A phenylalanine on one of the target's helices offers a binder a broad aromatic face, at a site that also holds aliphatic, acidic and basic side chains. The target is the alpha subunit of phenylalanyl-tRNA synthetase from Bacillales, possibly just one domain of it. All structures and binding outcomes here are computed, not measured.

Target sequence: MYFENTNLENLTADQELIVSIMKKHGLECDGGWDYERMTFDKRFDTREGRYYLRVFAYAISGDVGAHDAILTLMKPALGKYYYPHGVEYGDDEVYPAHLVKKCEEILKKVKLELDQFAIEPINKNNFEPVDAH

Starting binder: GRRFTPEEIAALYAEFRARQKANPVAQEFFAEMQRERGLNPEELEAAIDEFLRRLFPYELARLQQ

The predicted pose of the binder on its target:
């Protein structure tokens, strides 16, 4: 399932700050990212199975994993793990209501903290450079 | 948009830096940075400035609107 009402989609901030705030709330970035995308995930083990809360991000400045990268967040997802096939996000999956509520609470806290550092990309109309380009 | 003198830009950065150092979320981030990198106080101040100088152009652009 995807979380439509978190307002995390399109939030832009410094990569090091996103990594720190995500980690504080139990979302780790591990060996799951490629050169174009970073993935933050949190594992849940429940009676109904193993689930992952995931937030994906891509770089708008710098490269993913580079010290100075600026990331834009994508729509958060909750998926069920099926060994060995991976994580399924389909609408036909059963997602425990208590887990969905817990994920919403986590994402709300992440949103509130990231909002203090959210940035808009610089464009030429907002900045009058003196021969700096 | 509004333009600032070099002196005004320096004052705006000083205010931005003071505000971020007083922000509890930023304080937790700086404390983690210090711990993970093993920074002494002078090294921490330099790392904070390097980080905030990366962000300050976005703050300045917002203020120039």
């Amino acid at each position: 399932m995807y979380f439509e009402n978190t307002n995390l989609e399109n939030l832009t901030a410094d990569q090091e700050l996103i990594v720190s705030i995500m980690k504080k709330h139990g979302l780790e970035c591990d060996g799951g990212w490629d050169y174009e995308r970073m993935t933050f995930d949190k594992r849940f083990d429940t009676r109904e199975g193993r689930y992952y809360l995931r937030v994906f991000a891509y770089a708008i400045s710098g490269d993913v994993g580079a010290h100075d990268a600026i990331l834009t967040l994508m729509k958060p997802a909750l998926g069920k793990y099926y060994y060995p096939h991976g994580v399924e996000y389909g609408d036909d999956e059963v997602y425990p209501a208590h887990l969905v509520k817990k994920c919403e609470e986590i994402l709300k806290k992440v949103k509130l903290e990231l909002d203090q550092f959210a940035i808009e990309p610089i464009n030429k109309n907002n900045f009058e450079p003196v021969d700096a380009h | 948009g509004r333009r600032f003198t070099p002196e005004e830009i320096a004052a705006l950065y000083a205010e931005f830096r003071a505000r971020q150092k007083a922000n509890p979320v930023a304080q937790e981030f700086f404390a983690e940075m210090q711990r993970e990198r093993g920074l002494n106080p002078e090294e921490l101040e330099a790392a904070i400035d390097e980080f905030l100088r990366r962000l300050f152009p976005y703050e300045l652009a917002r203020l120039q609107q």

The binder is a 65-residue, three-helix miniprotein. Its Gln20, Val25 and Ala26 surround that phenylalanine, target Phe117. Helix 2 also runs past target Glu16, Leu17, Ser20 and Lys24, while helix 3 reaches target Asp14, His67, Ile119 and Ile122. Every edit is to the binder, and each round starts from the running best.

## Round 1: position 26

The helix 2 edit p.Ala26Ile is predicted to be neutral and is not kept. Isoleucine rests on target Phe117 as alanine does, finding no new partner. Binder Asn23 gains contact with that ring, while binder Val25 loses target Glu113.

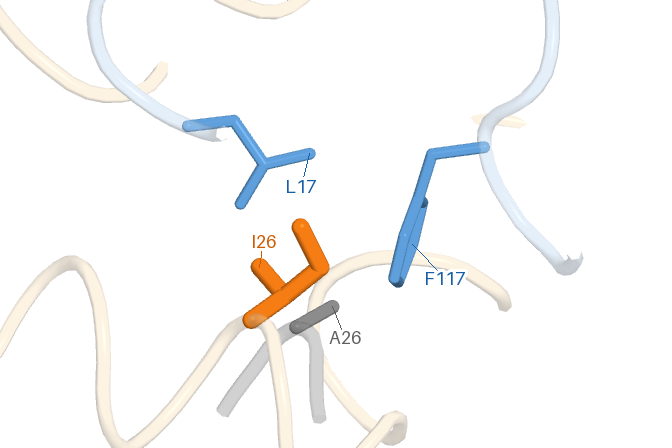
The edit p.Ala26Ile, with the old side chain gray, the new one orange, and target Leu17 and Phe117 blue. In every panel, a dashed line is a polar contact in that particular model; the text counts only contacts that most of the models share.

## Round 2: positions 28, 32, 58, 61

With p.Glu28Leu, p.Glu32Arg, p.Tyr58Phe and p.Ala61Gly, predicted binding is far weaker. No reliable pose emerges, so only the old contacts offer clues. Leucine cannot keep binder Glu28's salt bridge to target Lys24, arginine replaces a hydrogen-bond partner of target Ser20, and glycine may loosen helix 3.

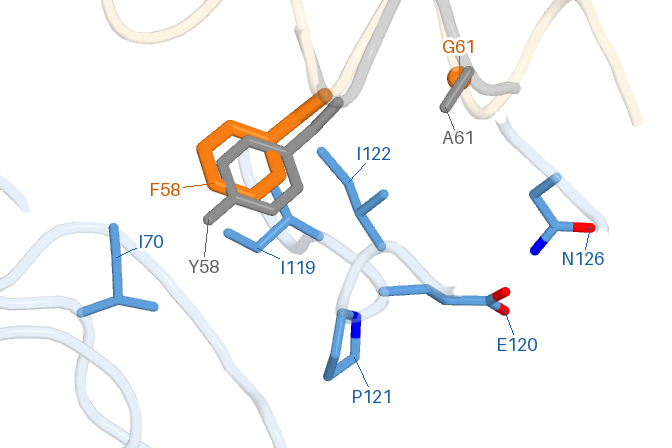
The edits p.Tyr58Phe and p.Ala61Gly, overlaid on the earlier pose near target Ile119, Ile122 and Asn126.

## Round 3: position 51

On helix 3, p.Phe51Tyr scores level with the running best and is set aside. Phenylalanine touches target Asp14 and Leu17. Tyrosine adds a hydrogen bond to Asp14 but gives up Leu17, possibly an even trade here. Binder Arg62 also meets target Glu120.

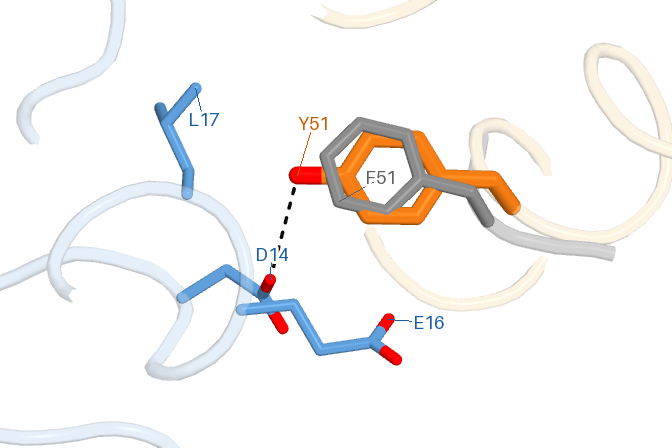
The edit p.Phe51Tyr beside target Asp14, Glu16 and Leu17.

## Round 4: positions 20, 44, 51, 64

Together, p.Gln20Met, p.Leu44Asn, p.Phe51Val and p.Gln64Glu are expected to hurt badly. The variant cannot be placed with confidence. Valine may be too short to cover target Asp14 and Leu17, and a polar replacement for binder Leu44, which has no stable target partner, could disturb the fold.

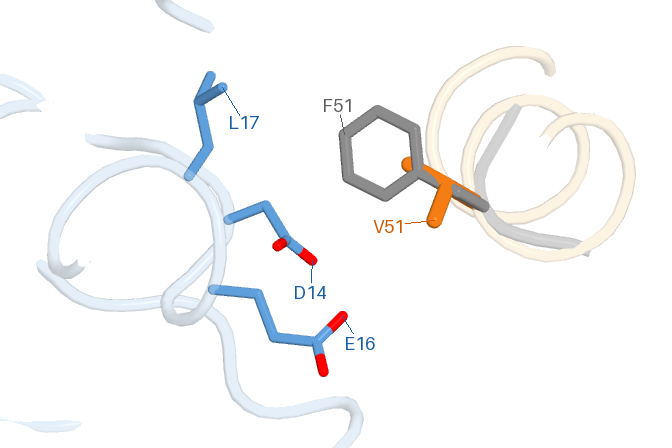
The edit p.Phe51Val, overlaid on the earlier pose near target Asp14, Glu16 and Leu17.

## Round 5: positions 32, 58

The pair p.Glu32Gln and p.Tyr58Met is predicted to diminish binding. It removes the charge facing target Ser20 and the flat ring lying on target Ile119 and Ile122. Either loss could matter, and the new pose is too uncertain to interpret.

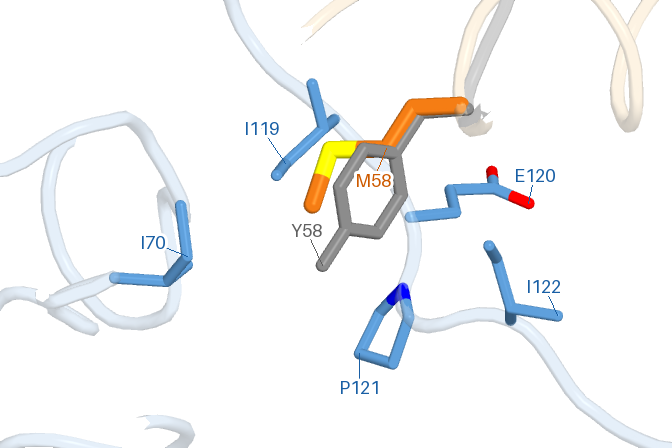
The edit p.Tyr58Met, overlaid on the earlier pose near target Ile70, Ile119 and Ile122.

## Round 6: positions 28, 51

Combining p.Glu28Ala and p.Phe51Arg is predicted to be strongly deleterious. No dependable complex results. Alanine cannot pair with target Lys24, and although arginine might seem suited to target Asp14, it probably replaces a ring poorly beside the nonpolar target Leu17.

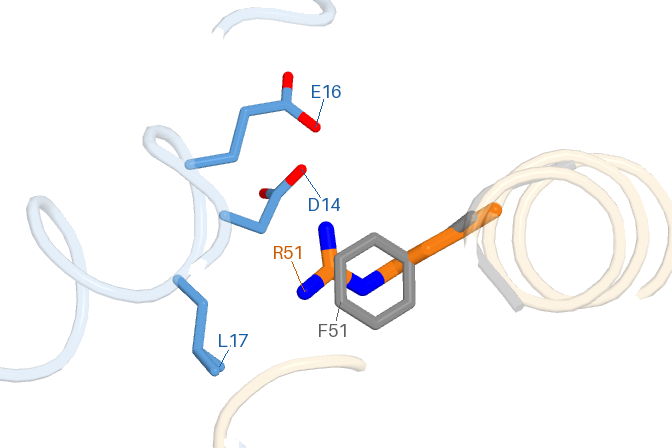
The edit p.Phe51Arg, overlaid on the earlier pose near target Asp14, Glu16 and Leu17.

## Round 7: positions 6, 9, 25, 58

The set p.Pro6Glu, p.Ile9Thr, p.Val25Ile and p.Tyr58His scores below the running best. Its placement is unresolved. The helix 1 edits lie outside the interface, whereas binder Val25 normally meets target Glu113 and Phe117. Histidine may be too polar for target Ile119 and Ile122, though no edit is isolated.

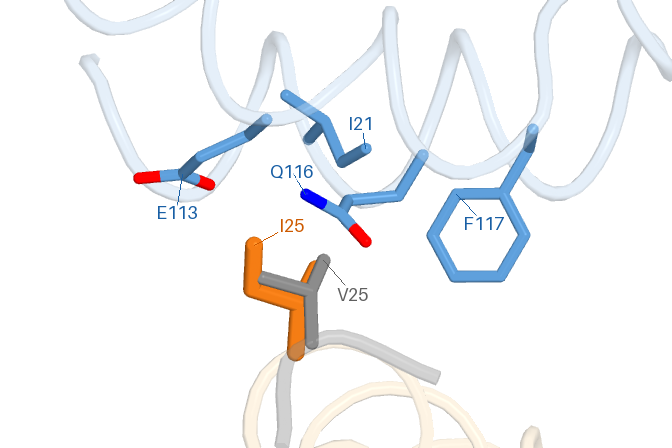
The edit p.Val25Ile with target Ile21, Glu113, Gln116 and Phe117.

## Round 8: position 1

Predicted binding is essentially unchanged by p.Gly1Asn, so the starting design remains the running best. Neither residue at this end of the chain holds a lasting target contact.

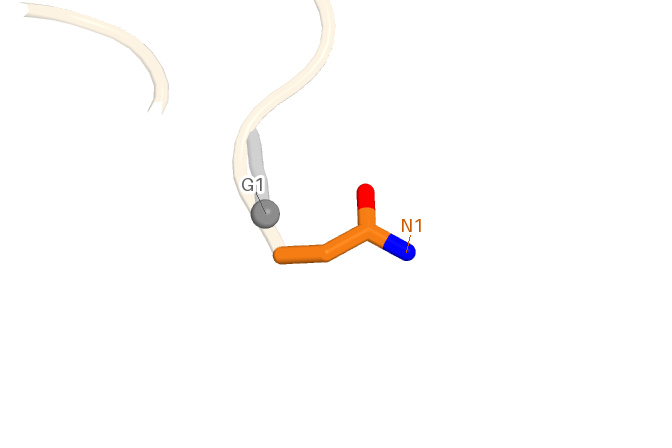
The edit p.Gly1Asn, with the old binder overlaid on the new pose and no target residue near enough to draw.

## Round 9: positions 25, 26

On helix 2, p.Val25Ile and p.Ala26Met are predicted to boost binding greatly, and both carry forward. Isoleucine keeps target Glu113 and Phe117 and adds Ile21. Methionine keeps target Phe117 and extends to Leu17, which the branched isoleucine of round 1 does not reach. Fuller coverage of this hydrophobic patch likely explains the gain, which belongs to the pair.

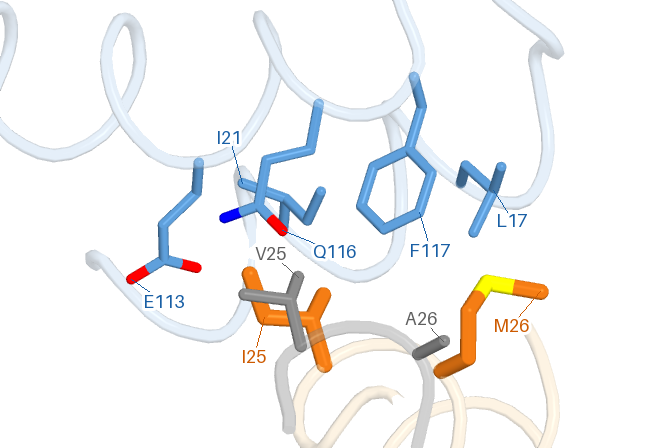
The edits p.Val25Ile and p.Ala26Met with target Leu17, Ile21, Glu113 and Phe117.

## Round 10: position 55

The helix 3 edit p.Leu55Met is expected to hurt and is dropped. Both side chains lie against target Asp14, and binder Arg54 even gains packing with target His67. The contacts do not explain the decline.

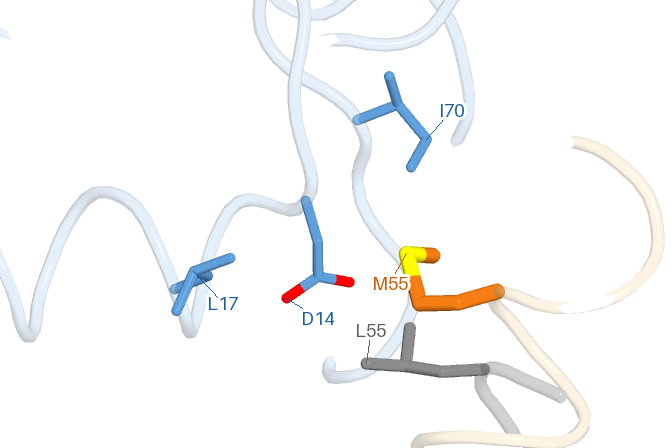
The edit p.Leu55Met beside target Asp14, Leu17 and Ile70.

## Round 11: positions 25, 36, 51, 54

A variant with p.Ile25Val, p.Glu36Arg, p.Phe51Gly and p.Arg54Asn scores far below the running best. It has no trustworthy pose, and every edit is suspect. Valine probably retreats from target Ile21, arginine reverses the charge paired with target Lys23, glycine deletes a ring, and asparagine cannot make binder Arg54's salt bridges to target Asp14 and Glu16.

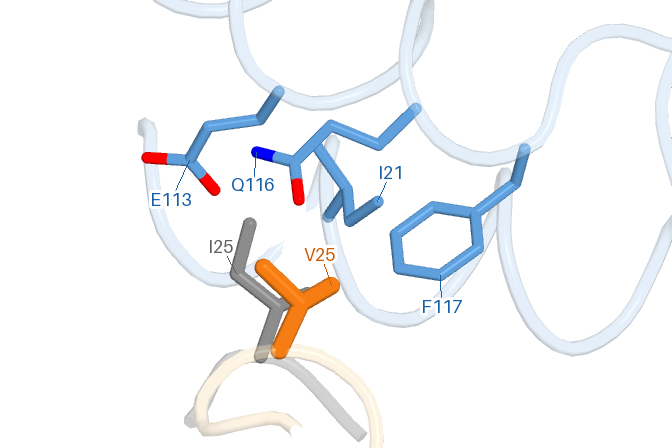
The edit p.Ile25Val, overlaid on the earlier pose near target Ile21, Glu113 and Phe117.

## Round 12: position 51

Now made alongside binder Ile25 and Met26, p.Phe51Tyr is predicted to be beneficial and joins the running best. Tyrosine again stays against target Asp14, hydrogen-bonds to it and releases target Leu17. Binder Met26 now covers Leu17, which may make that release cheaper than in round 3. An edit's value can depend on its neighbours.

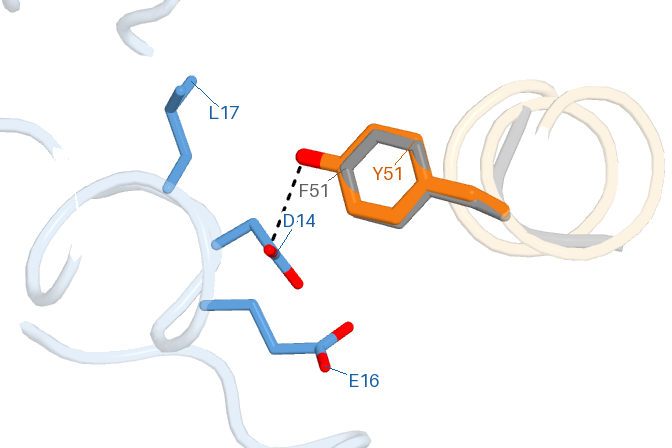
The edit p.Phe51Tyr with target Asp14, Glu16 and Leu17.

## Round 13: positions 23, 26, 28, 32

Predicted binding is much weaker with p.Asn23Gln, p.Met26Arg, p.Glu28Leu and p.Glu32Gly. The binder finds no convincing position. Arginine would bring charge between target Leu17 and Phe117, while the other edits put polar links to target Gln116, Lys24, Ser20 and Lys23 at risk.

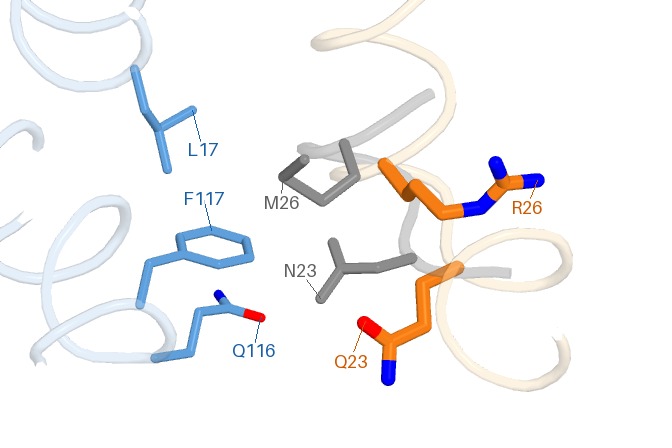
The edits p.Asn23Gln and p.Met26Arg, overlaid on the earlier pose near target Leu17, Gln116 and Phe117.

## Round 14: positions 5, 16, 17, 20

In and just before helix 1, p.Thr5Asn, p.Phe16Tyr, p.Arg17Ala and p.Gln20Met are together expected to help, and all are kept. Methionine settles against target Phe117, which glutamine by now only grazes. The other positions make no persistent target contact before or after, but could act through the binder's fold, so the credit stays with the group.

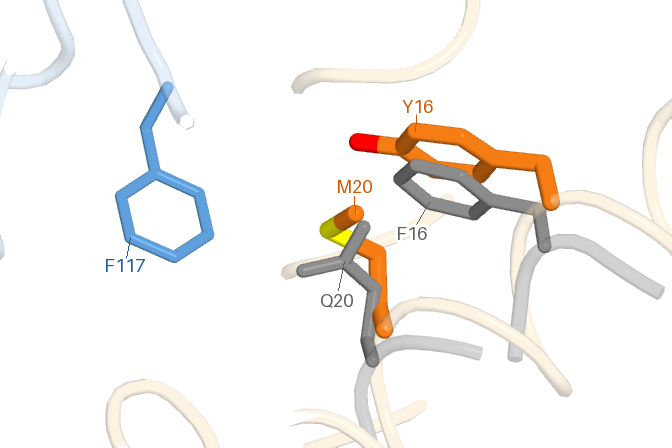
The edits p.Gln20Met and p.Phe16Tyr with target Phe117.

## Round 15: positions 37, 55, 58, 61

The combination p.Arg37Val, p.Leu55Phe, p.Tyr58Phe and p.Ala61Glu is predicted to be deleterious. Valine forfeits the salt bridge to target Glu16, as does binder Arg54, and binder Glu32 and Glu36 lose theirs to target Lys23. Binder Phe55 gains target Ile70 and binder Glu61 stays on target Ile122, but binder Phe58 leaves both, keeping only Ile119. The losses plausibly outweigh the new packing.

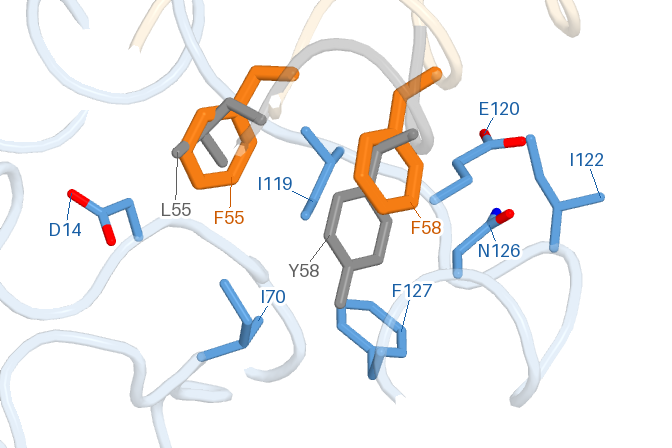
The edits p.Tyr58Phe and p.Leu55Phe with target Asp14, Ile70, Ile119 and Ile122.

## Round 16: positions 7, 26, 51, 57

With p.Glu7Ala, p.Met26Leu, p.Tyr51Val and p.Pro57Lys, the design scores below the running best. Leucine retains methionine's partners, and binder positions 7 and 57 stay off the interface, but valine loses target Asp14. Helix 3 may shift: binder Glu50 replaces Arg54 in hydrogen-bonding target His67, binder Leu55 gains target Leu17, and binder Tyr58 leaves target Ile122.

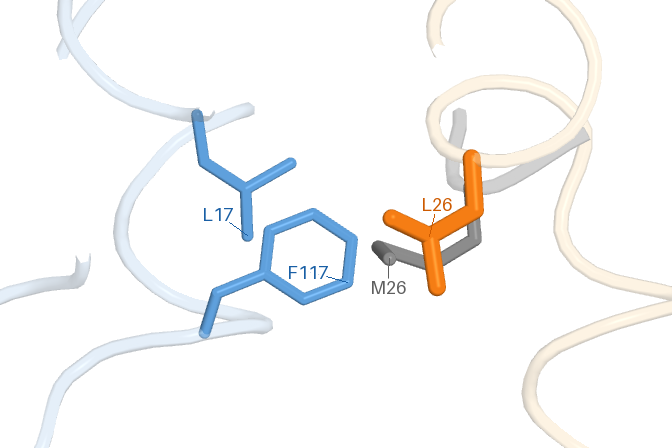
The edit p.Met26Leu beside target Leu17 and Phe117.

## Round 17: positions 54, 55

The adjacent edits p.Arg54Lys and p.Leu55Pro are predicted to diminish binding sharply. Lysine preserves arginine's contacts with target Asp14, Glu16, His67 and Asp68. Proline loses leucine's contact with Asp14, and binder Glu32 no longer pairs with target Lys23. Lacking a backbone amide hydrogen, proline may distort helix 3, although it is not tested alone.

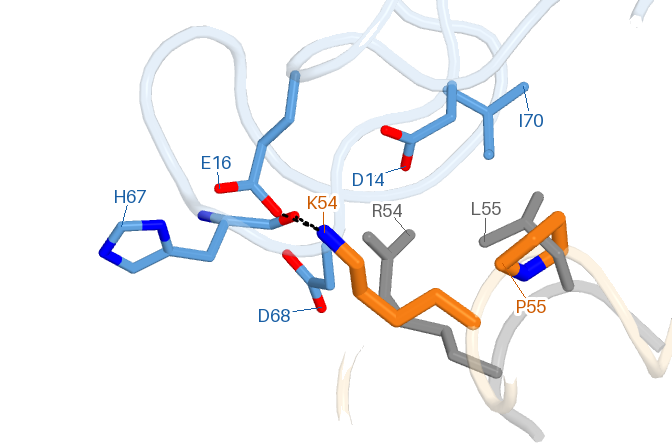
The edits p.Arg54Lys and p.Leu55Pro with target Asp14, Glu16, His67 and Asp68.

## Round 18: positions 17, 26, 51, 57

Predicted binding is weaker after p.Ala17Arg, p.Met26Leu, p.Tyr51Phe and p.Pro57Lys. Phenylalanine regains target Leu17 but cannot hydrogen-bond to target Asp14, while contacts at the other edited positions are unchanged. Target His67 again switches its hydrogen bond from binder Arg54 to Glu50. Round 16 also introduces Leu26 and Lys57 into the binder, so the missing hydroxyl is only one possible cause.

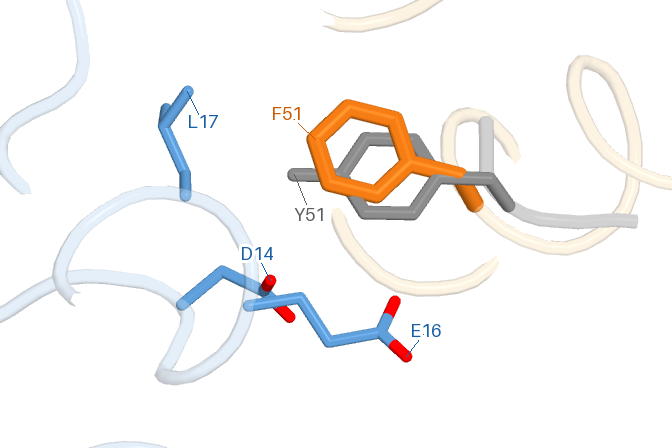
The edit p.Tyr51Phe beside target Asp14, Glu16 and Leu17.

## Round 19: position 20

The helix 1 edit p.Met20Asn is predicted to be neutral, and methionine stays. Asparagine only brushes target Phe117, yet losing methionine's closer packing costs little. This suggests that the contact is not the main source of the gain in round 14.

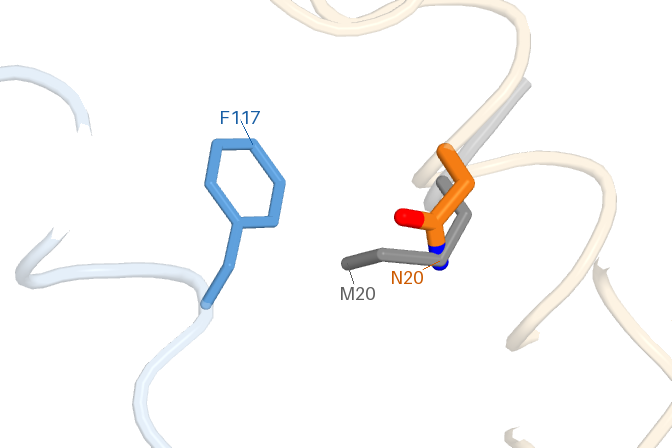
The edit p.Met20Asn beside target Phe117.

## The overall best

The design from round 14 is the overall best, with a confidently modelled interface and far stronger predicted binding than the start. It carries p.Thr5Asn, p.Phe16Tyr, p.Arg17Ala, p.Gln20Met, p.Val25Ile, p.Ala26Met and p.Phe51Tyr.

Final binder: GRRFNPEEIAALYAEYAARMKANPIMQEFFAEMQRERGLNPEELEAAIDEYLRRLFPYELARLQQ

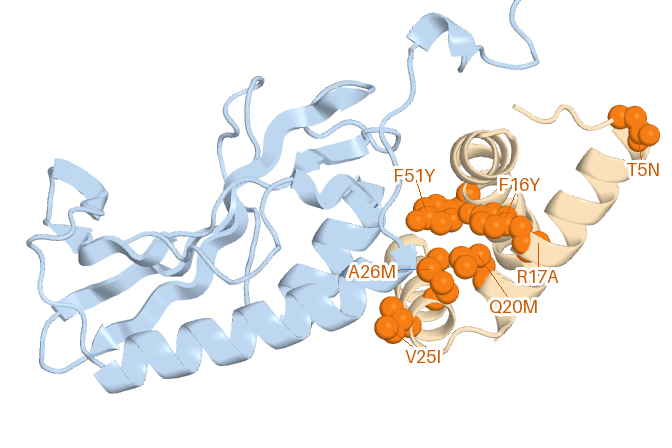
The final complex, with the target pale blue, the binder pale orange and side chains that differ from the start as orange spheres.

## What this target wants

The predictions most clearly favor nonpolar side chains long enough to span target Leu17, Ile21 and Phe117, as binder Ile25 and Met26 do together. Binder Phe29 and Asn23 flank them, the latter hydrogen-bonding to target Gln116, while position 20 accepts methionine or asparagine. With that patch filled, tyrosine is favored at binder position 51, offering target Asp14 both a ring and a hydroxyl.

The favored designs also match the surrounding charges, though this evidence comes from combined edits. Binder Glu28, Glu32 and Glu36 face target Lys23 and Lys24, and binder Arg37 and Arg54 face the target's acidic patch of Asp14 and Glu16. Farther along helix 3, binder Leu55 rests on target Asp14, and binder Tyr58 covers target Ile70, Ile119 and Ile122, with binder Ala61 beside it.

The predictions disfavor methionine at binder position 55. They also disfavor combinations that strip the matched charges, put arginine at 26, remove the ring at 51, replace Tyr58, or bring glycine or proline into the contacting stretches of helix.